Researcher: The target is the molybdopterin synthase catalytic subunit from Perkinsus: MDASSIHISLTHSPLDASAAVEFVTTASGGRAGGVSSFVGVTRRDEGSWKGERVEYLVYEAHESMAEKKMLEIVTTLAAPARHPVLAVYASHRLGRVNVGEASIIITAASVHRRAAIDFVSEAIDLLKAEVPVWKKEVYVSEEGEPSSGLWKENAEWRPDRLGTRTKP

The starting design is a 79-residue minibinder: SMNRHERNLEHELRFYKQQLPEPDSTADGLEFLKMKYRELKRAVAGVEDPEAKAELQALVAEAKANIKEAEVEVARRAQ

Where does it sit?

Modeller: Its first two helices lie against target strand residues Glu60 and Trp134 to Glu137, loop residues including Trp49, His62, Pro132 and Trp151, and helical stretches around Met65 and Glu130. All structures and changes in binding described here are computed, and none has been confirmed by measurement.

Researcher: What do the binder edits F15L and R42D do?

Modeller: Phe15, on helix 1, rests against target Pro132 and Trp134, while Arg42, on helix 2, has no lasting contact. The variant is a far better predicted binder and becomes the parent, the design that further edits build on. Leu15 keeps both partners and adds target Glu130. The binder shifts: its His11 and Glu12 hydrogen-bond to the target backbone, and its Asp28 leaves target His62. The smaller leucine may let helix 1 settle closer, though the charge reversal could also contribute.

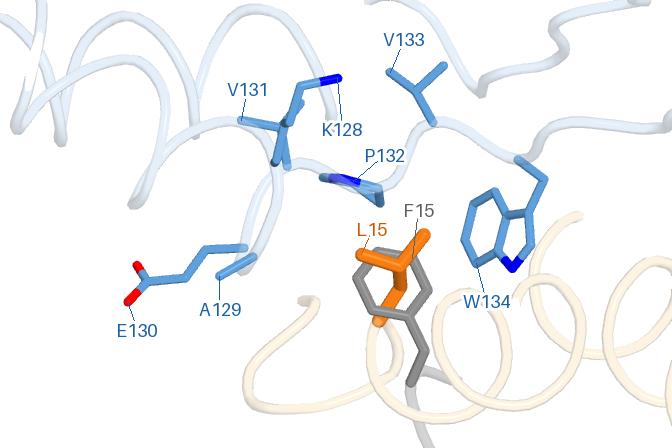
F15L near target Glu130, Pro132 and Trp134, with the old side chain gray, the new one orange and target residues blue. The close-ups each come from a single predicted structure, whose polar contacts are dashed; the text counts only contacts that most of the models share.

Researcher: And Q19M with K36H?

Modeller: Gln19, on helix 1, touches target Pro132 and hydrogen-bonds to the Glu130 backbone. Lys36, on helix 2, forms a salt bridge with target Glu60 and lies against Trp134. The pair is predicted to be very harmful. In a shifted pose, Met19 offers only packing, and His36 makes a hydrogen bond in place of the salt bridge. Either lost polar interaction could be responsible.

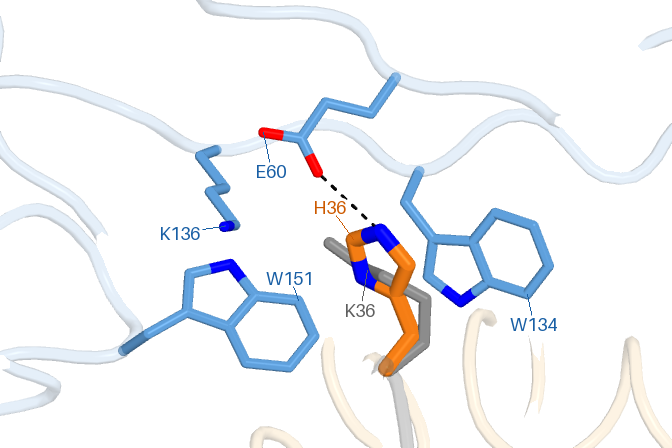
K36H near target Glu60, Trp134 and Lys136, with the parent overlaid on the variant's pose.

Researcher: What about two methionines on helix 2, F32M and E39M?

Modeller: Phe32 sits against target Ala61, His62 and Trp134, and Glu39 is near the similarly charged target Glu60. This variant is far inferior by the score. It cannot be placed reliably, so its contacts are unknown. A flexible chain may be a poor substitute for the broad ring.

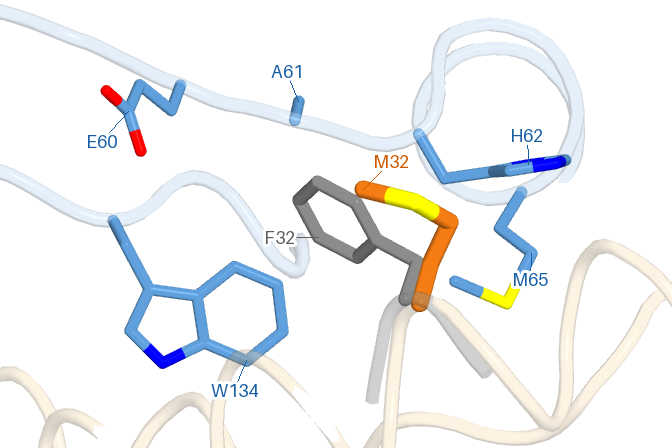
F32M overlaid on the parent's pose, near target Ala61, His62 and Trp134.

Researcher: How do E12D and E22Q fare?

Modeller: Glu12, on helix 1, hydrogen-bonds to target Trp134 through its own backbone and also bonds to the Lys135 backbone. Glu22, in the following loop, touches target Ser64 and Lys68. The result is a much poorer predicted binder. The pose moves, Asp12 retains only packing against Trp134, and Gln22 disengages. Losing the hydrogen bonds to the strand is one plausible cause.

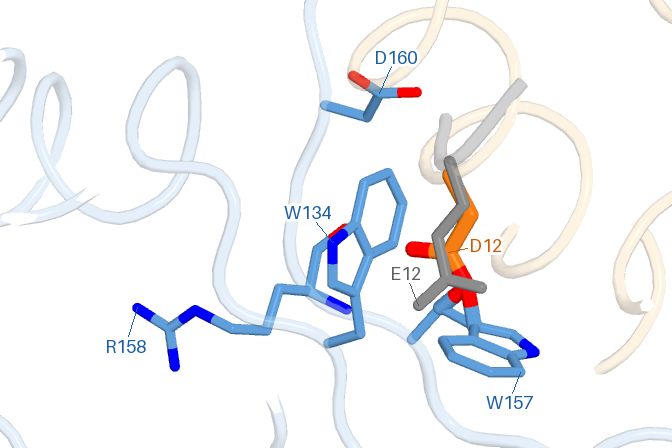
E12D near target Trp134, Trp157 and Arg158, with the parent overlaid on the variant's pose.

Researcher: And E12G with S25L?

Modeller: Glu12 has those same bonds to the strand, while loop residue Ser25 grazes target His62 and Ser64. This variant is superior by the score and becomes the parent. Gly12 keeps the backbone bond to Trp134, and Leu25 brushes target Met65. As the pose adjusts, binder His5 meets target Trp49, binder Gln18 meets target Glu130, and binder Glu22 pairs with target Lys69. Position 12 may need its backbone bond more than a side chain, although neither edit is tested alone.

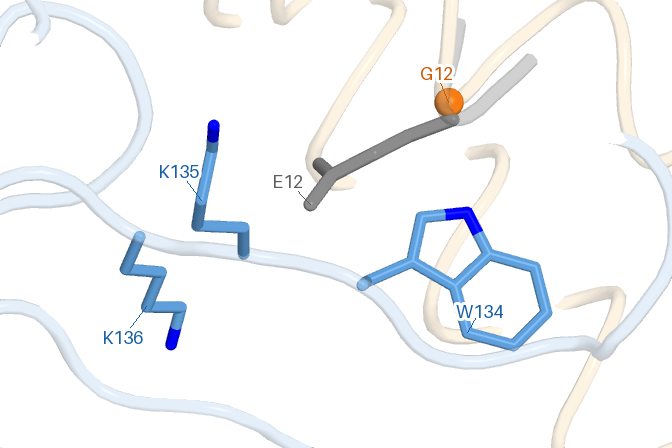
E12G beside target Trp134, Lys135 and Lys136.

Researcher: What happens with H5F and K36G?

Modeller: His5, on helix 1, leans on target Trp49, and Lys36 still contacts target Glu60 and Trp134. Together the edits are predicted to be very harmful, and no dependable pose emerges. Glycine cannot supply lysine's charge or packing and may loosen helix 2, but the share due to Phe5 is unknown.

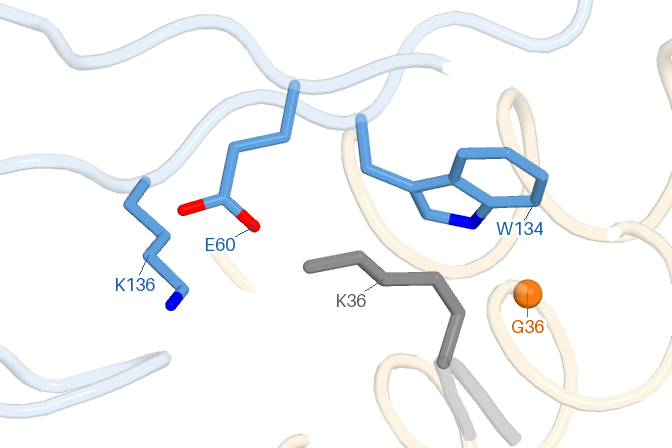
K36G overlaid on the parent's pose, near target Glu60, Trp134 and Lys136.

Researcher: What of N8D and D24Y?

Modeller: Asn8, on helix 1, hydrogen-bonds to the backbone of target Lys135, and loop residue Asp24 has a salt bridge with target Lys68. By the score, the variant is far inferior. The binder moves, leaving Asp8 scarcely in contact with Lys135 and Tyr24 against target Met65, Lys68 and Lys69. Aspartate lacks asparagine's hydrogen-bond donor and tyrosine lacks the negative charge, so both may cost something.

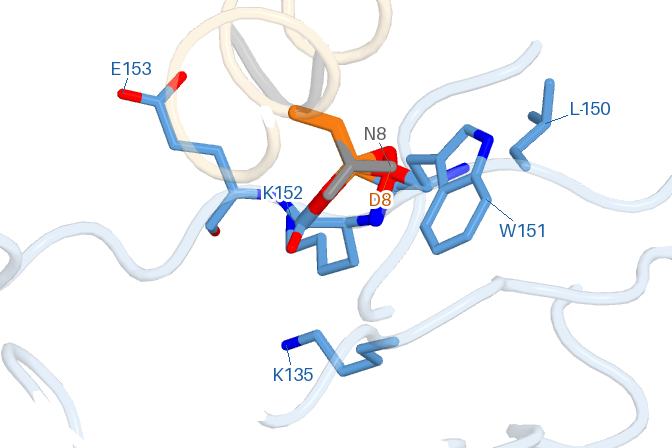
N8D near target Lys135 and Trp151, with the parent overlaid on the variant's pose.

Researcher: Suppose helix 1 takes Y16F and Q18M.

Modeller: Tyr16 touches target Trp134, and Gln18 touches target Glu130. Predicted binding is about the same, so the parent stays. Both replacements keep those contacts. Met18 adds a backbone hydrogen bond to target Lys69, while binder Leu15 loses target Pro132. The tyrosine hydroxyl appears dispensable.

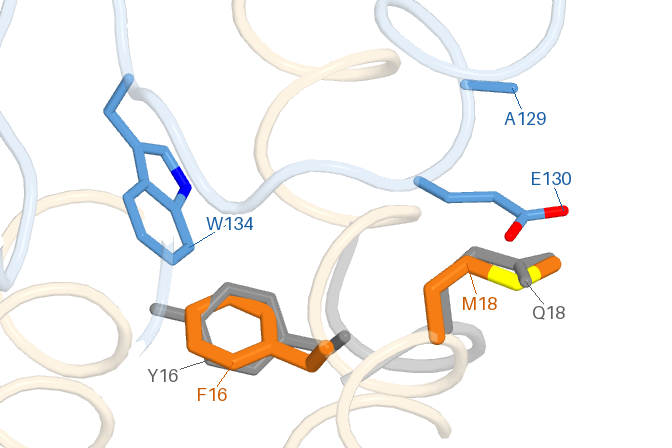
Q18M and Y16F beside target Ala129, Glu130 and Trp134.

Researcher: And H5I with G29N?

Modeller: His5 contacts target Trp49, and Gly29, on helix 2, only skims target His62 and Met65. This is a poorer predicted binder. Ile5 retains Trp49 and Asn29 makes fuller contact with both its neighbours, but the pose shifts and binder Glu22 loses its salt bridge to target Lys69. That loss may outweigh the added contacts.

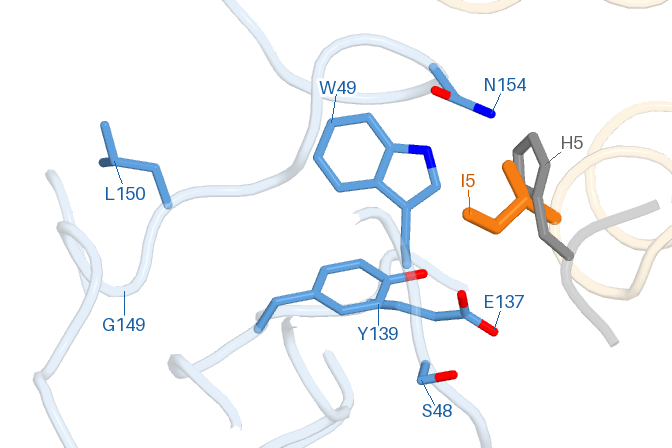
H5I near target Trp49, Glu137 and Tyr139.

Researcher: What do Y16V and Q18K give?

Modeller: Tyr16 again starts against target Trp134, and Gln18 against target Glu130. These edits are predicted to be helpful, and both pass into the new parent. Val16 still reaches Trp134. Lys18 forms a salt bridge with Glu130 and hydrogen-bonds to the backbone of target Ala129, though binder Gln19 loses its bond to the Glu130 backbone. A positive charge likely suits this acidic end of a target helix, but valine may contribute too.

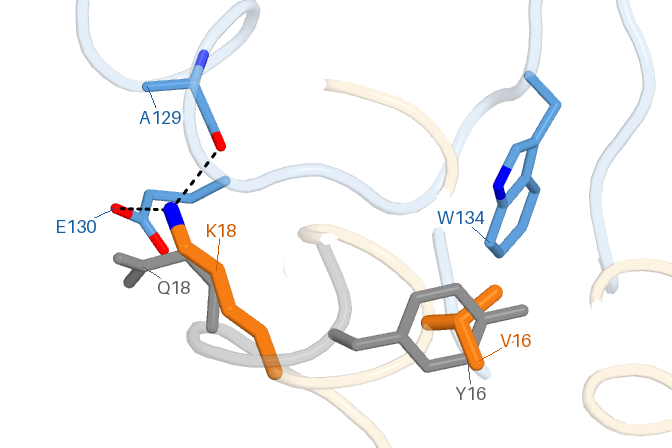
Q18K and Y16V beside target Ala129, Glu130 and Trp134.

Researcher: How does H5I do alongside F32L?

Modeller: His5 lies on target Trp49, and Phe32 spans target Ala61, His62 and Trp134. The variant is inferior by the score. In an altered pose, Ile5 keeps Trp49 and binder Arg4 pairs with target Glu137, but Leu32 no longer reaches Ala61. Leucine may underfill the ring's space. However, both variants carrying H5I fall behind, so that edit is also suspect.

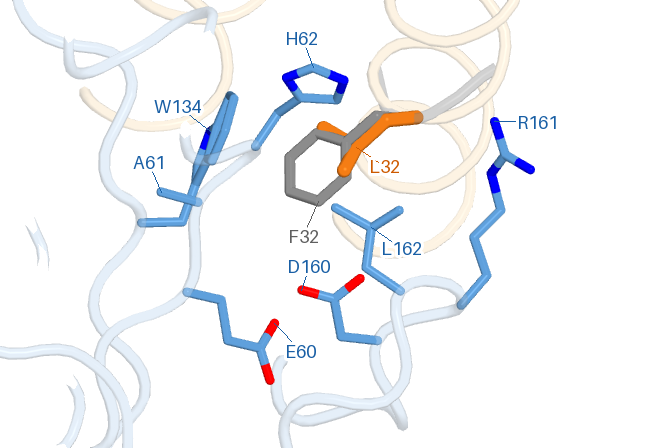
F32L near target Ala61, His62 and Trp134.

Researcher: What about G29M and A43M?

Modeller: Gly29 grazes target His62 and Met65, and Ala43, further along helix 2, touches target Trp151. The pair is predicted to be harmless but brings no clear gain, and it is not kept. Met29 rests against both neighbours, Met43 loses Trp151, and binder Arg4 gains salt bridges with target Asp45 and Glu137. Gains and losses may cancel.

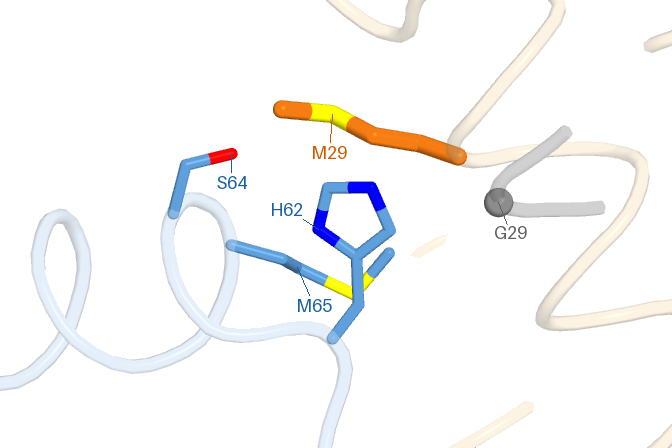
G29M beside target His62, Ser64 and Met65.

Researcher: And K36T with A43L?

Modeller: Lys36 pairs with target Glu60 and lies along Trp134, while Ala43 meets target Trp151. A poorer predicted binder results. Thr36 keeps only Trp134, although Leu43 reaches both Leu150 and Trp151 of the target. The missing salt bridge is the likely cost, consistent with the histidine and glycine variants at position 36.

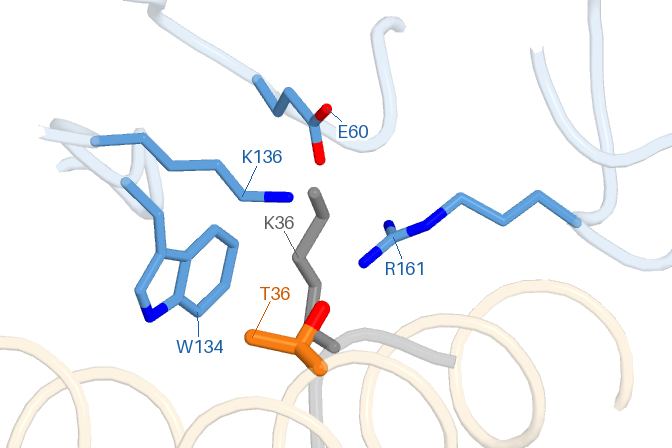
K36T near target Glu60, Trp134 and Lys136.

Researcher: What follows from D28N and E39S?

Modeller: On this parent's helix 2, Asp28 hydrogen-bonds to target His62. Glu39, though near target Glu60, forms a salt bridge with target Lys136 and touches Trp151. The edits are predicted to be very harmful. With the binder displaced, Asn28 only brushes His62, Ser39 has no stable partner, and binder Glu48 loses its salt bridge to target Lys50. Glu39's attraction to Lys136 may matter more than its repulsion from Glu60.

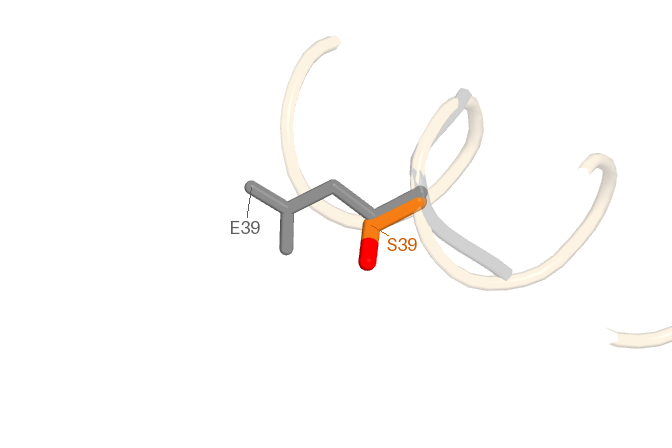
E39S with the parent overlaid on the variant's pose and no target residue near enough to draw.

Researcher: How about L15K and E39R?

Modeller: Leu15 nestles among target Glu130, Pro132 and Trp134, and Glu39 contacts target Lys136 and Trp151. This is a far poorer predicted binder, whose placement is too uncertain to read contacts from. In the parent's pose, Lys15 would bring a charge onto a largely nonpolar patch and Arg39 would face the positive Lys136. Either could be unfavorable.

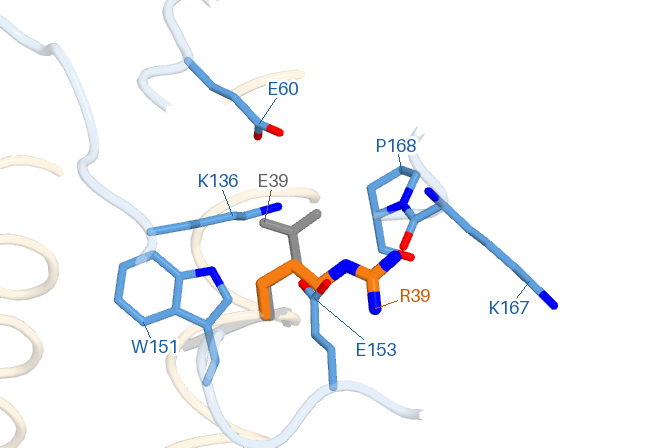
E39R overlaid on the parent's pose, near target Glu60, Lys136 and Trp151.

Researcher: And A27P with D42A?

Modeller: Neither Ala27 nor Asp42, both on helix 2, holds a contact with the target. The variant is roughly level by the score, and the parent stays. The replacements make no lasting contact either. Proline is perhaps tolerated because it sits near the start of the helix.

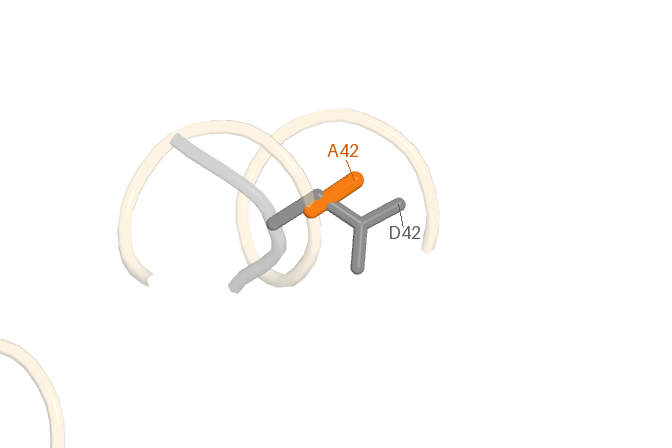
D42A, with no target residue near enough to draw.

Researcher: What do L15P and E39P do?

Modeller: Leu15 covers target Glu130, Pro132 and Trp134, while Glu39 engages target Lys136 and Trp151. The variant is far inferior by the score. In a shifted pose, Pro15 touches target Trp134 and Glu153, and Pro39 loses contact. Binder Asn8 and His11 also lose their bonds to the target backbone. Prolines within the helices probably distort them, besides removing useful side chains.

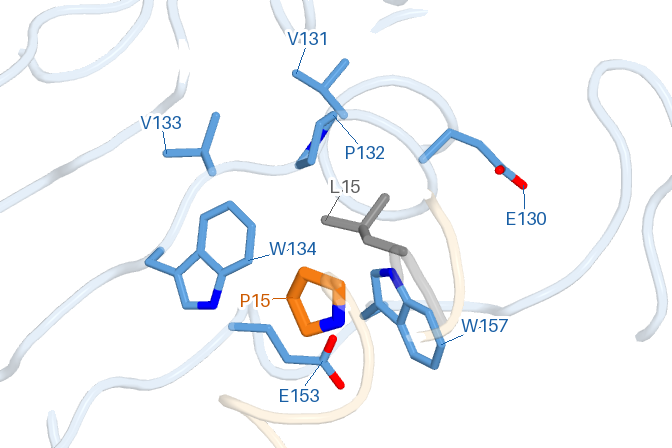
L15P near target Pro132, Trp134 and Glu153, with the parent overlaid on the variant's pose.

Researcher: Which design is best overall?

Modeller: The one carrying F15L, R42D, E12G, S25L, Y16V and Q18K. It is a far better predicted binder than the start, with a confidently modelled interface.

Its sequence is: SMNRHERNLEHGLRLVKKQLPEPDLTADGLEFLKMKYRELKDAVAGVEDPEAKAELQALVAEAKANIKEAEVEVARRAQ

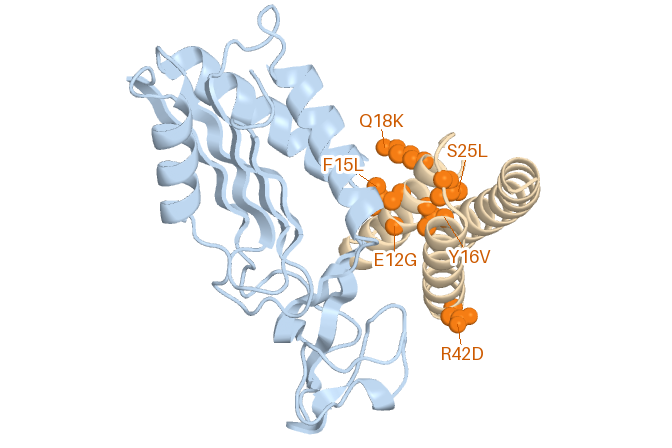
The final complex, with the target pale blue, the binder pale orange and side chains that differ from the start as orange spheres.

Researcher: So what does this target want from a binder?

Modeller: Because the edits come in pairs, the preferences at single positions are inferences. The predictions favor nonpolar cover around target Trp134, supplied by leucine at binder position 15, valine at 16, phenylalanine at 32 and leucine at 33. They also favor a helix 1 that hydrogen-bonds along the target, through Asn8, His11 and the backbone of Gly12.

Around that core, they favor complementary charges. Binder Lys18 and Lys36 meet target Glu130 and Glu60, binder Glu22 and Asp24 face the target's Lys68 and Lys69 patch, and binder Glu39 meets target Lys136. Binder Asp28 adds a hydrogen bond to target His62.

Binder positions 27 and 42 appear tolerant. The predictions argue against trading salt bridges for packing alone, putting aspartate at 8 or 12, removing the ring at 32, and placing positive charge or proline at 15 and 39.